Mutating a minibinder against a subtilisin inhibitor domain

The target is a subtilisin inhibitor domain-containing protein from Sphaerisporangium. The binding site spreads across a face of its strands and the neighbouring loops.

Target sequence: MTLASAAVASAPSIPRPLPGGPAAHAVAWRPQAKGISRVYLLTIARGESVSPFDRVALLQCGPAGGTHPHASDACRLLDKVHGDISELHASRDTACTKQYDPITISAVGVWDNHHHTVERTFGNPCELRATTGAVFDF

Starting binder, a helical design of 76 residues: EEEEFSEEEEEEELSELSPSDREFVRAVMRLLRKRGGSPKILRRLLRALVKELKESGDWEGKEREIKKAFEEIKRQ

Predicted starting complex, target first:
């Protein structure tokens, strides 16, 4: 049982290291064919207002790119809701404190020829993370 | 220390981009200034966008749609 890290045994199914190398950043940012556009400007602001904001990222999907540090994961989450950030919701198993430490997000952009604008205040950063996952993780 | 991030500084960074890429970045920066972006954040984002656009090539078709969306929202 020295190798009771059965995690090592599940390691044979570990995919090859994700391509995070230099070439990936150039490819991930390249535009796709006309007629399909999936780009969001995302901001995070402490407090109950979108202004002033504290953090910003440009997210491109299909392919994943932009200035977003977790673009691939964010794009996968958005695919599940067809790009509609307002449809993201917390898992029923999520537990967050009830401390009020407001954080407000905004998203402005396009997803497959639909324009989206979302502004939302969460009660605290845990609730933001639980609801939006990688999308606002920057 | 309060450091202004002027449109003149922005335009200098954009000079190396195609006309369509410049329009896209201007729309993004204009929106973020209205949202109260600090000079430090705006400067950092501008440089990252310019670097990506220069390395990835021209965004003509994509930029037009994105710019249009930003201008429509800005008018509200």
């Amino acid at each position: 049982m020295t190798l009771a890290s059965a995690a090592v045994a599940s390691a044979p199914s570990i995919p090859r290291p994700l391509p995070g190398g230099p070439a990936a950043h150039a490819v991930a940012w390249r535009p796709q064919a006309k007629g399909i556009s999936r780009v969001y400007l995302l901001t995070i602001a402490r407090g109950e207002s979108v202004s002033p904001f504290d953090r910003v990222a440009l997210l491109q999907c299909g392919p994943a790119g932009g200035t977003h540090p977790h673009a691939s994961d964010a794009c996968r989450l958005l695919d599940k809701v067809h790009g509609d950030i307002s449809e993201l919701h917390a898992s029923r198993d999520t537990a967050c404190t009830k401390q009020y430490d407001p954080i407000t997000i905004s998203a402005v952009g396009v997803w497959d020829n639909h324009h989206h604008t979302v502004e939302r205040t969460f009660g605290n950063p845990c609730e933001l993370r639980a609801t939006t996952g990688a999308v606002f993780d920057f | 220390e309060e450091e202004e991030f002027s449109e003149e500084e922005e335009e200098e960074e954009l000079s190396e981009l195609s006309p369509s890429d410049r329009e896209f970045v201007r729309a993004v920066m204009r929106l973020l200034r209205k949202r109260g972006g600090s000079p430090k954040i705006l400067r950092r984002l501008l440089r990252a966008l310019v670097k990506e656009l220069k390395e990835s090539g021209d965004w003509e078709g994509k930029e037009r749609e994105i710019k249009k969306a930003f201008e429509e929202i800005k008018r509200q």

All structures and outcomes here are model predictions, untested by experiment. Each variant carries one mutation in the binder and is compared with the incumbent, the best design so far.

Ala69, in the binder's fourth helix, rests against target His115. Is Ala69Val a gain or a loss for binding? A predicted gain. Valine meets target Val110 instead, and its extra methyl groups probably fill that nonpolar spot better. This variant becomes the incumbent.

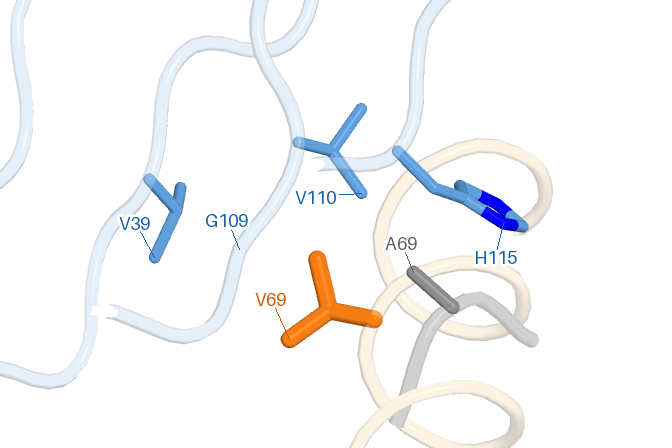
Ala69Val near target Val39, Val110 and His115, with the old side chain gray, the new one orange and target residues blue. Each close-up shows one of several predicted models, with close polar atoms joined by dashes; the text goes by what most predictions agree on, which may be fewer bonds.

Arg35, in the second helix, lies against target Phe53, hydrogen-bonds to Ser106 and the Ser51 backbone, and forms a salt bridge with Glu119. What does Arg35Leu do to affinity? It sharply reduces predicted affinity. Leucine touches target Val50, Ser51 and Phe53, but the polar links vanish and the binder shifts. Nonpolar contact seems a poor substitute for arginine's reach and charge.

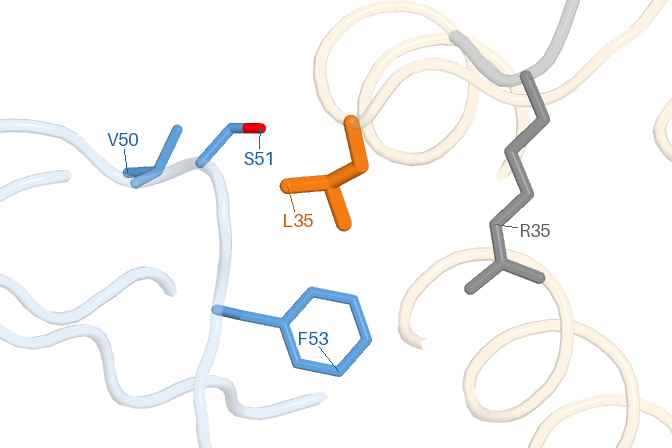
Arg35Leu by target Val50, Ser51 and Phe53, with the old binder laid onto the new pose.

Gly37, in the loop after that helix, only grazes target Phe53. Does Gly37Ala weaken binding? Yes, greatly, in the prediction, and the binder has no reliable placement. The turn may need a backbone shape that only glycine adopts easily.

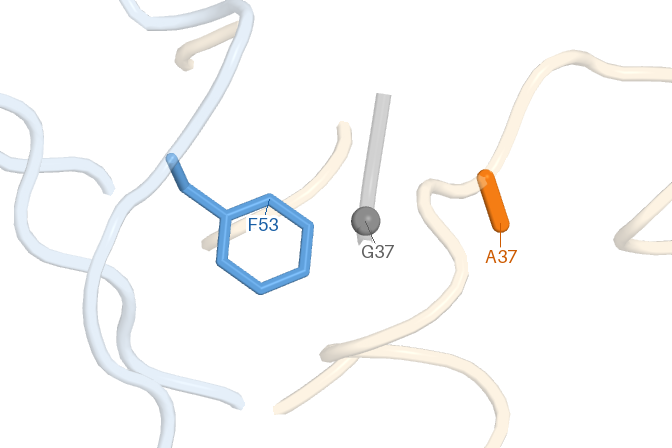
Gly37Ala by target Phe53, with the variant laid onto the earlier pose.

Its neighbour Gly36 brushes target Ser51, Pro52 and Phe53. Is Gly36Met a better binder than the incumbent? No, it is predicted to be far poorer, with an uncertain position on the target. A long side chain could crowd the target's loop or strain the binder's turn.

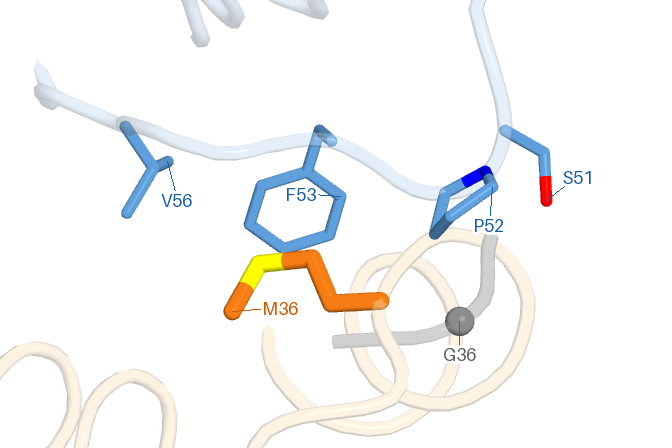
Gly36Met near target Ser51, Pro52 and Phe53, overlaid on the earlier pose.

Leu32, in the second helix, nestles against target Leu41, Phe53 and Val56. Can Leu32Ile be regarded as beneficial? No, it is computed to be highly detrimental, and no dependable complex emerges. Isoleucine has the same volume but branches nearer the backbone, which suggests that shape matters on this patch.

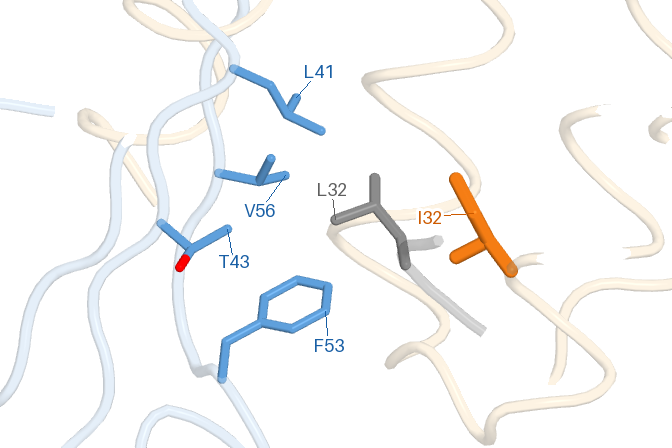
Leu32Ile among target Leu41, Phe53 and Val56, overlaid on the earlier pose.

Leu45, in the third helix, touches target Val56 and Thr67. Is Leu45Phe a gain or a loss? A large predicted gain. The ring keeps both contacts and adds target Leu41, Ala57 and Leu58, apparently covering a nonpolar surface that leucine only partly fills. The binder's fourth helix also picks up target Ile36 and Val39, while its Leu49 loosens from target Thr67. The incumbent now carries Ala69Val and Leu45Phe.

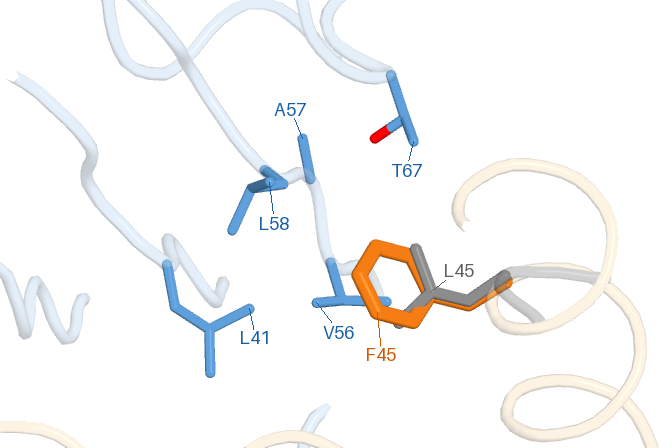
Leu45Phe with target Leu41, Val56, Ala57, Leu58 and Thr67.

Gly61, in the loop before the fourth helix, makes no lasting contact with the target. What does Gly61Ser do to affinity? Modelled affinity falls steeply. Serine finds no steady partner either, but the binder moves, and its Ile66 and Glu72 lose contacts. The effect is probably indirect, through the loop's shape.

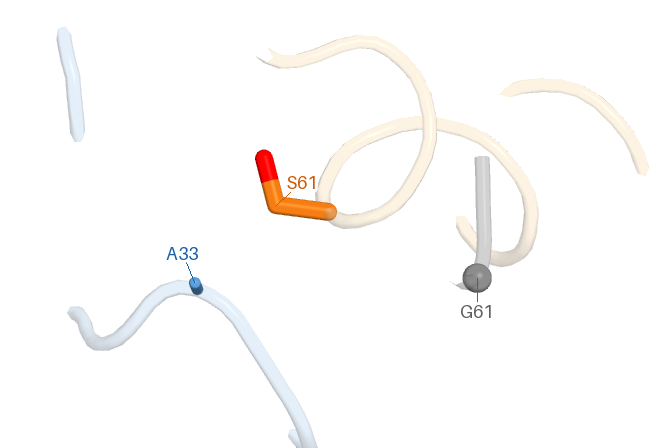
Gly61Ser near target Ala33, with the old binder laid onto the new pose.

Trp59, in the same loop, leans on target Ile36. Does Trp59Leu weaken binding? Yes, the prediction is weaker. Leucine merely skims target Val39 and Gln60, the binder shifts, and its Glu65 and Ile66 also let go of target Ile36. The broad ring may brace this end of the interface.

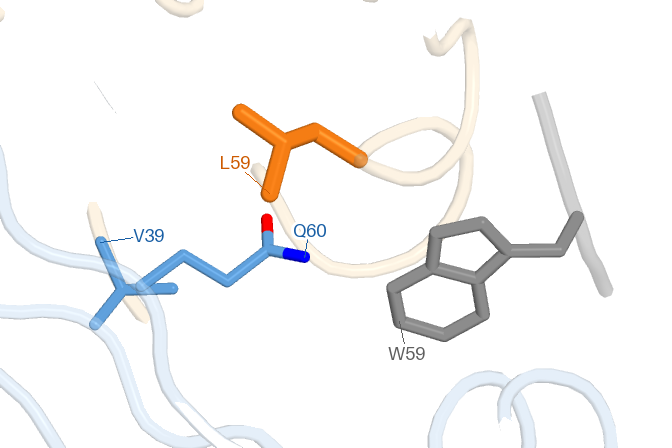
Trp59Leu by target Val39 and Gln60, with the old binder laid onto the new pose.

Lys62, in the fourth helix, has only a glancing contact with target Ile36. Is Lys62Ser a better binder than the incumbent? No, it is expected to be much poorer. Serine makes no steady contact, and in the shifted complex binder Ile66 loses target Ile36 and binder Ile73 loses target Leu41. Lysine's own faint contact hardly explains so large a drop.

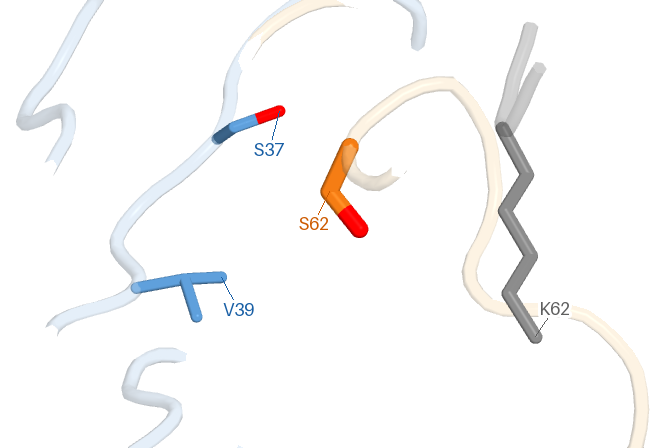
Lys62Ser near target Ser37 and Val39, with the old binder laid onto the new pose.

Binder Leu32 still sits against target Leu41, Phe53 and Val56. Does Leu32Ala help it engage the target? No, the predicted harm is severe, and the binder cannot be placed with confidence. Alanine presumably leaves a gap where leucine fits closely.

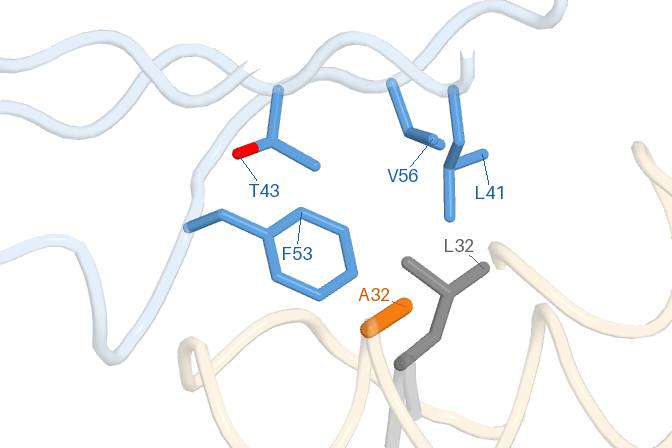
Leu32Ala among target Leu41, Phe53 and Val56, overlaid on the earlier pose.

Glu52, in the third helix, lies against target Gly66. Is Glu52Val a gain or a loss? A predicted loss. Valine touches target Gly66 and Thr67, and binder Trp59 gains a hydrogen bond to target Gln60, but binder Ile66, Glu72 and Ile73 each lose a contact. The local gains seem to come at the fourth helix's expense.

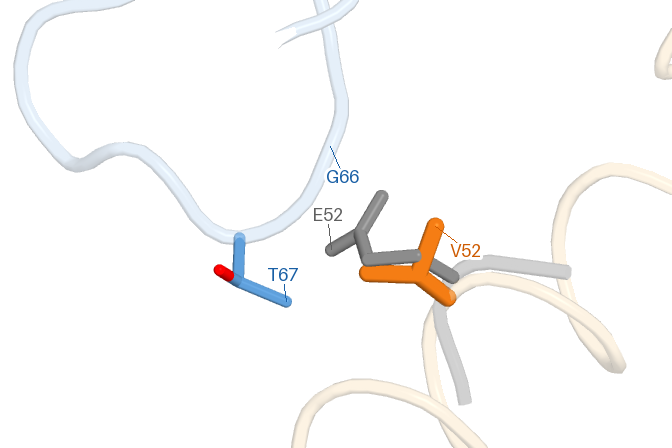
Glu52Val beside target Gly66 and Thr67.

Leu49, a turn earlier, lightly touches target Leu58 and Thr67. What does Leu49Gln do to affinity? Computed affinity drops sharply, and the placement becomes unreliable. Leucine may support the binder's own core or shield the nonpolar interface, jobs that suit a polar amide poorly.

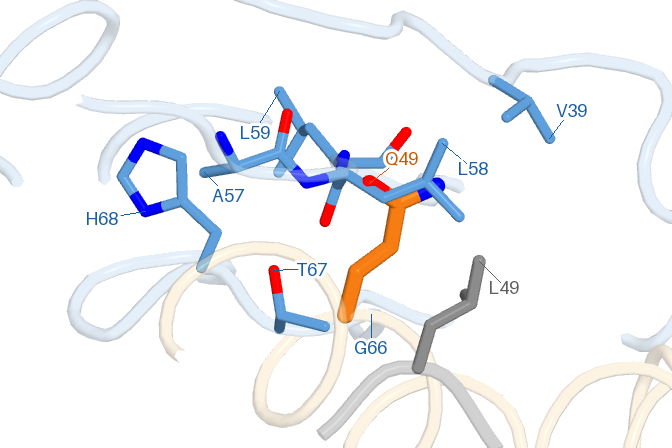
Leu49Gln near target Leu58, Gly66 and Thr67, overlaid on the earlier pose.

Binder Phe45 spans target Leu41, Val56, Ala57, Leu58 and Thr67. Does Phe45Tyr weaken binding? Yes, drastically, according to the model, which finds no trustworthy arrangement. The site appears to suit phenylalanine better than leucine yet lack room or a hydrogen-bond partner for an added hydroxyl.

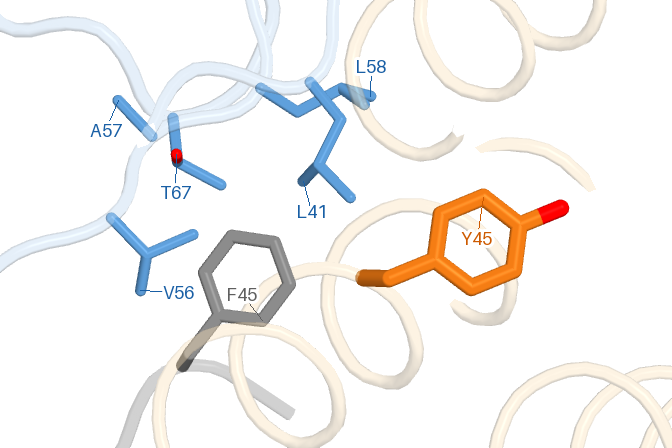
Phe45Tyr with target Leu41, Val56, Ala57, Leu58 and Thr67, overlaid on the earlier pose.

Ala48, in the third helix, contacts target Thr67. Is Ala48Leu a better binder than the incumbent? No, it is predicted to be far poorer. Leucine keeps that contact, and binder Leu49 and Trp59 even gain some, so the contacts do not explain the result. Crowding is one possibility.

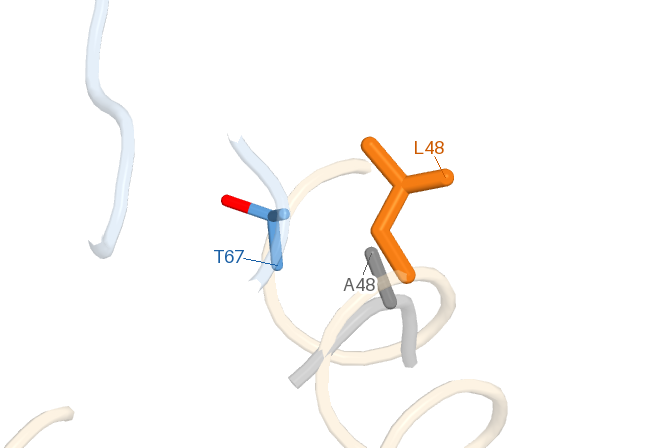
Ala48Leu beside target Thr67.

Binder Arg35 lies along target Val50 and Phe53 and keeps its polar links to Ser51, Ser106 and Glu119. Is Arg35His beneficial? No, it is modelled as strongly detrimental. Histidine touches target Val50, Ser51 and Phe53 and hydrogen-bonds to the Val50 backbone, but the binder shifts and its fourth helix loses contacts. Like leucine, this shorter, largely uncharged residue seems unable to replace the links to target Ser106 and Glu119.

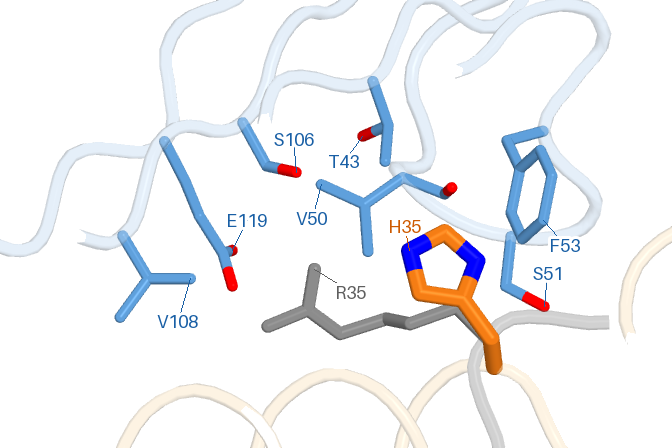
Arg35His among target Val50, Ser51, Phe53, Ser106 and Glu119.

Binder Gly37 still just skirts target Phe53. Is Gly37Val a gain or a loss? A large predicted loss. The binder docks differently, and valine has no steady contact with the target. Together with the alanine result, this suggests that the turn tolerates side chains poorly.

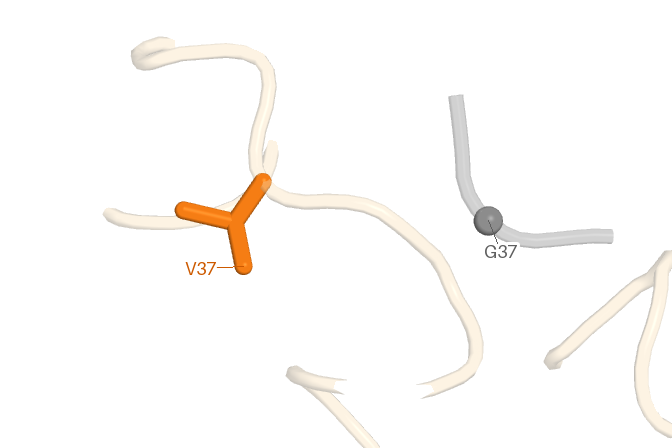
Gly37Val, with the old binder laid onto the new pose and no target residue near enough to be drawn.

Binder Leu32 remains in contact with target Leu41, Phe53 and Val56. What does Leu32Phe do to affinity? It lowers predicted affinity greatly. The ring touches the same residues, but the binder is displaced and its Arg35 loses the salt bridge to target Glu119. With smaller, larger and differently branched replacements all faring badly, the spot seems to need leucine's particular shape.

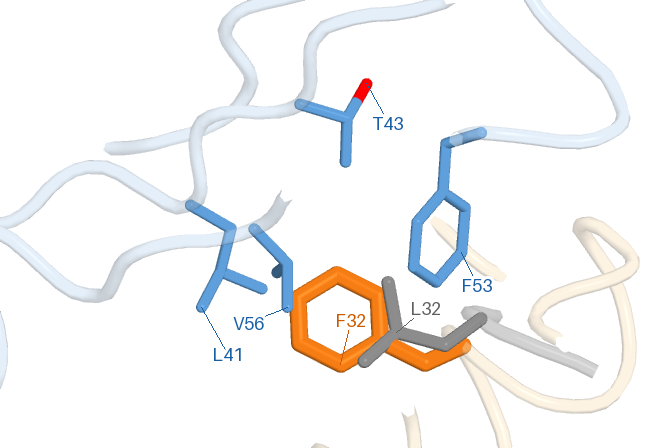
Leu32Phe among target Leu41, Phe53 and Val56.

Val28, in the second helix, rests on target Leu41. Does Val28Tyr weaken binding? Yes, by a wide margin in the prediction. Tyrosine also reaches target Leu58, but the binder moves: its Phe45 loses target Thr67, and its Glu65 and Ile66 lose target Ile36. The bulky ring probably wedges the surfaces out of alignment.

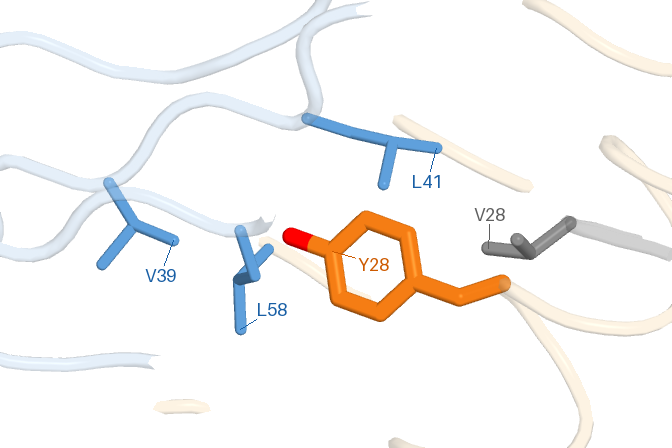
Val28Tyr near target Val39, Leu41 and Leu58.

Glu65, in the fourth helix, lies against target Gly35 and Ile36. Is Glu65Asp a better binder than the incumbent? No, it is predicted to be poorer. Aspartate hydrogen-bonds to target Ser37 instead, while binder Ile66 and Ile73 lose nonpolar contacts. The charge is unchanged, so the shorter reach may be what unsettles the helix.

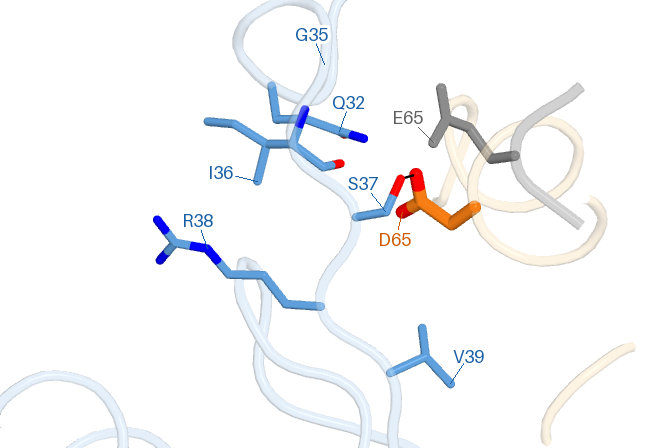
Glu65Asp near target Gly35, Ile36 and Ser37.

The best design overall carries Ala69Val and Leu45Phe. It is predicted to bind far better than the starting design, with a confidently modelled interface.

Its sequence is: EEEEFSEEEEEEELSELSPSDREFVRAVMRLLRKRGGSPKILRRFLRALVKELKESGDWEGKEREIKKVFEEIKRQ

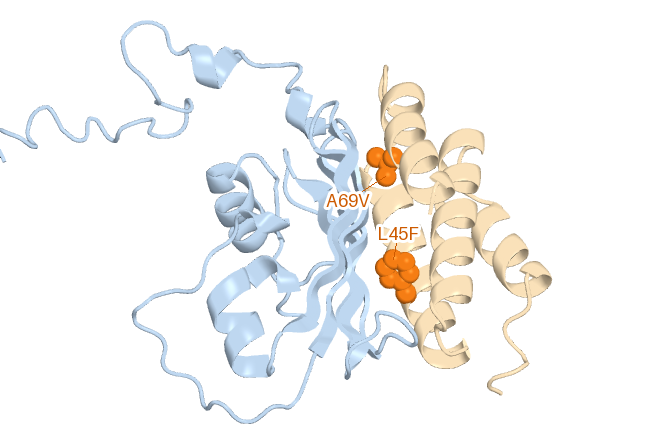
The final complex, with the target pale blue, the binder pale orange and side chains that differ from the start as orange spheres.

For this target, the predictions favor closely fitted nonpolar side chains over the strand surface formed by its Leu41, Val56 and Leu58. In the binder, that means phenylalanine at 45, leucine at 32 and a compact valine at 28, supported by Phe24 and Leu49. Valine at 69 covers target Val39 and Val110, and binder Ile73 meets target Leu41 and Val108.

Around that centre, the predictions favor a long, positive arginine at 35 to reach target Ser106 and Glu119, and binder Trp59, Glu65 and Ile66 gathered at target Ile36. They also favor keeping the binder's Glu52, Lys62 and loop glycines at 36, 37 and 61, even where direct contact is scant. The changes to avoid are extra bulk at 28 or 48, reshaping at 32, polar groups at 45 or 49, and shorter side chains at 35, 59, 62 or 65. A new local contact appears to be worth little if the rest of the binder loses its fit.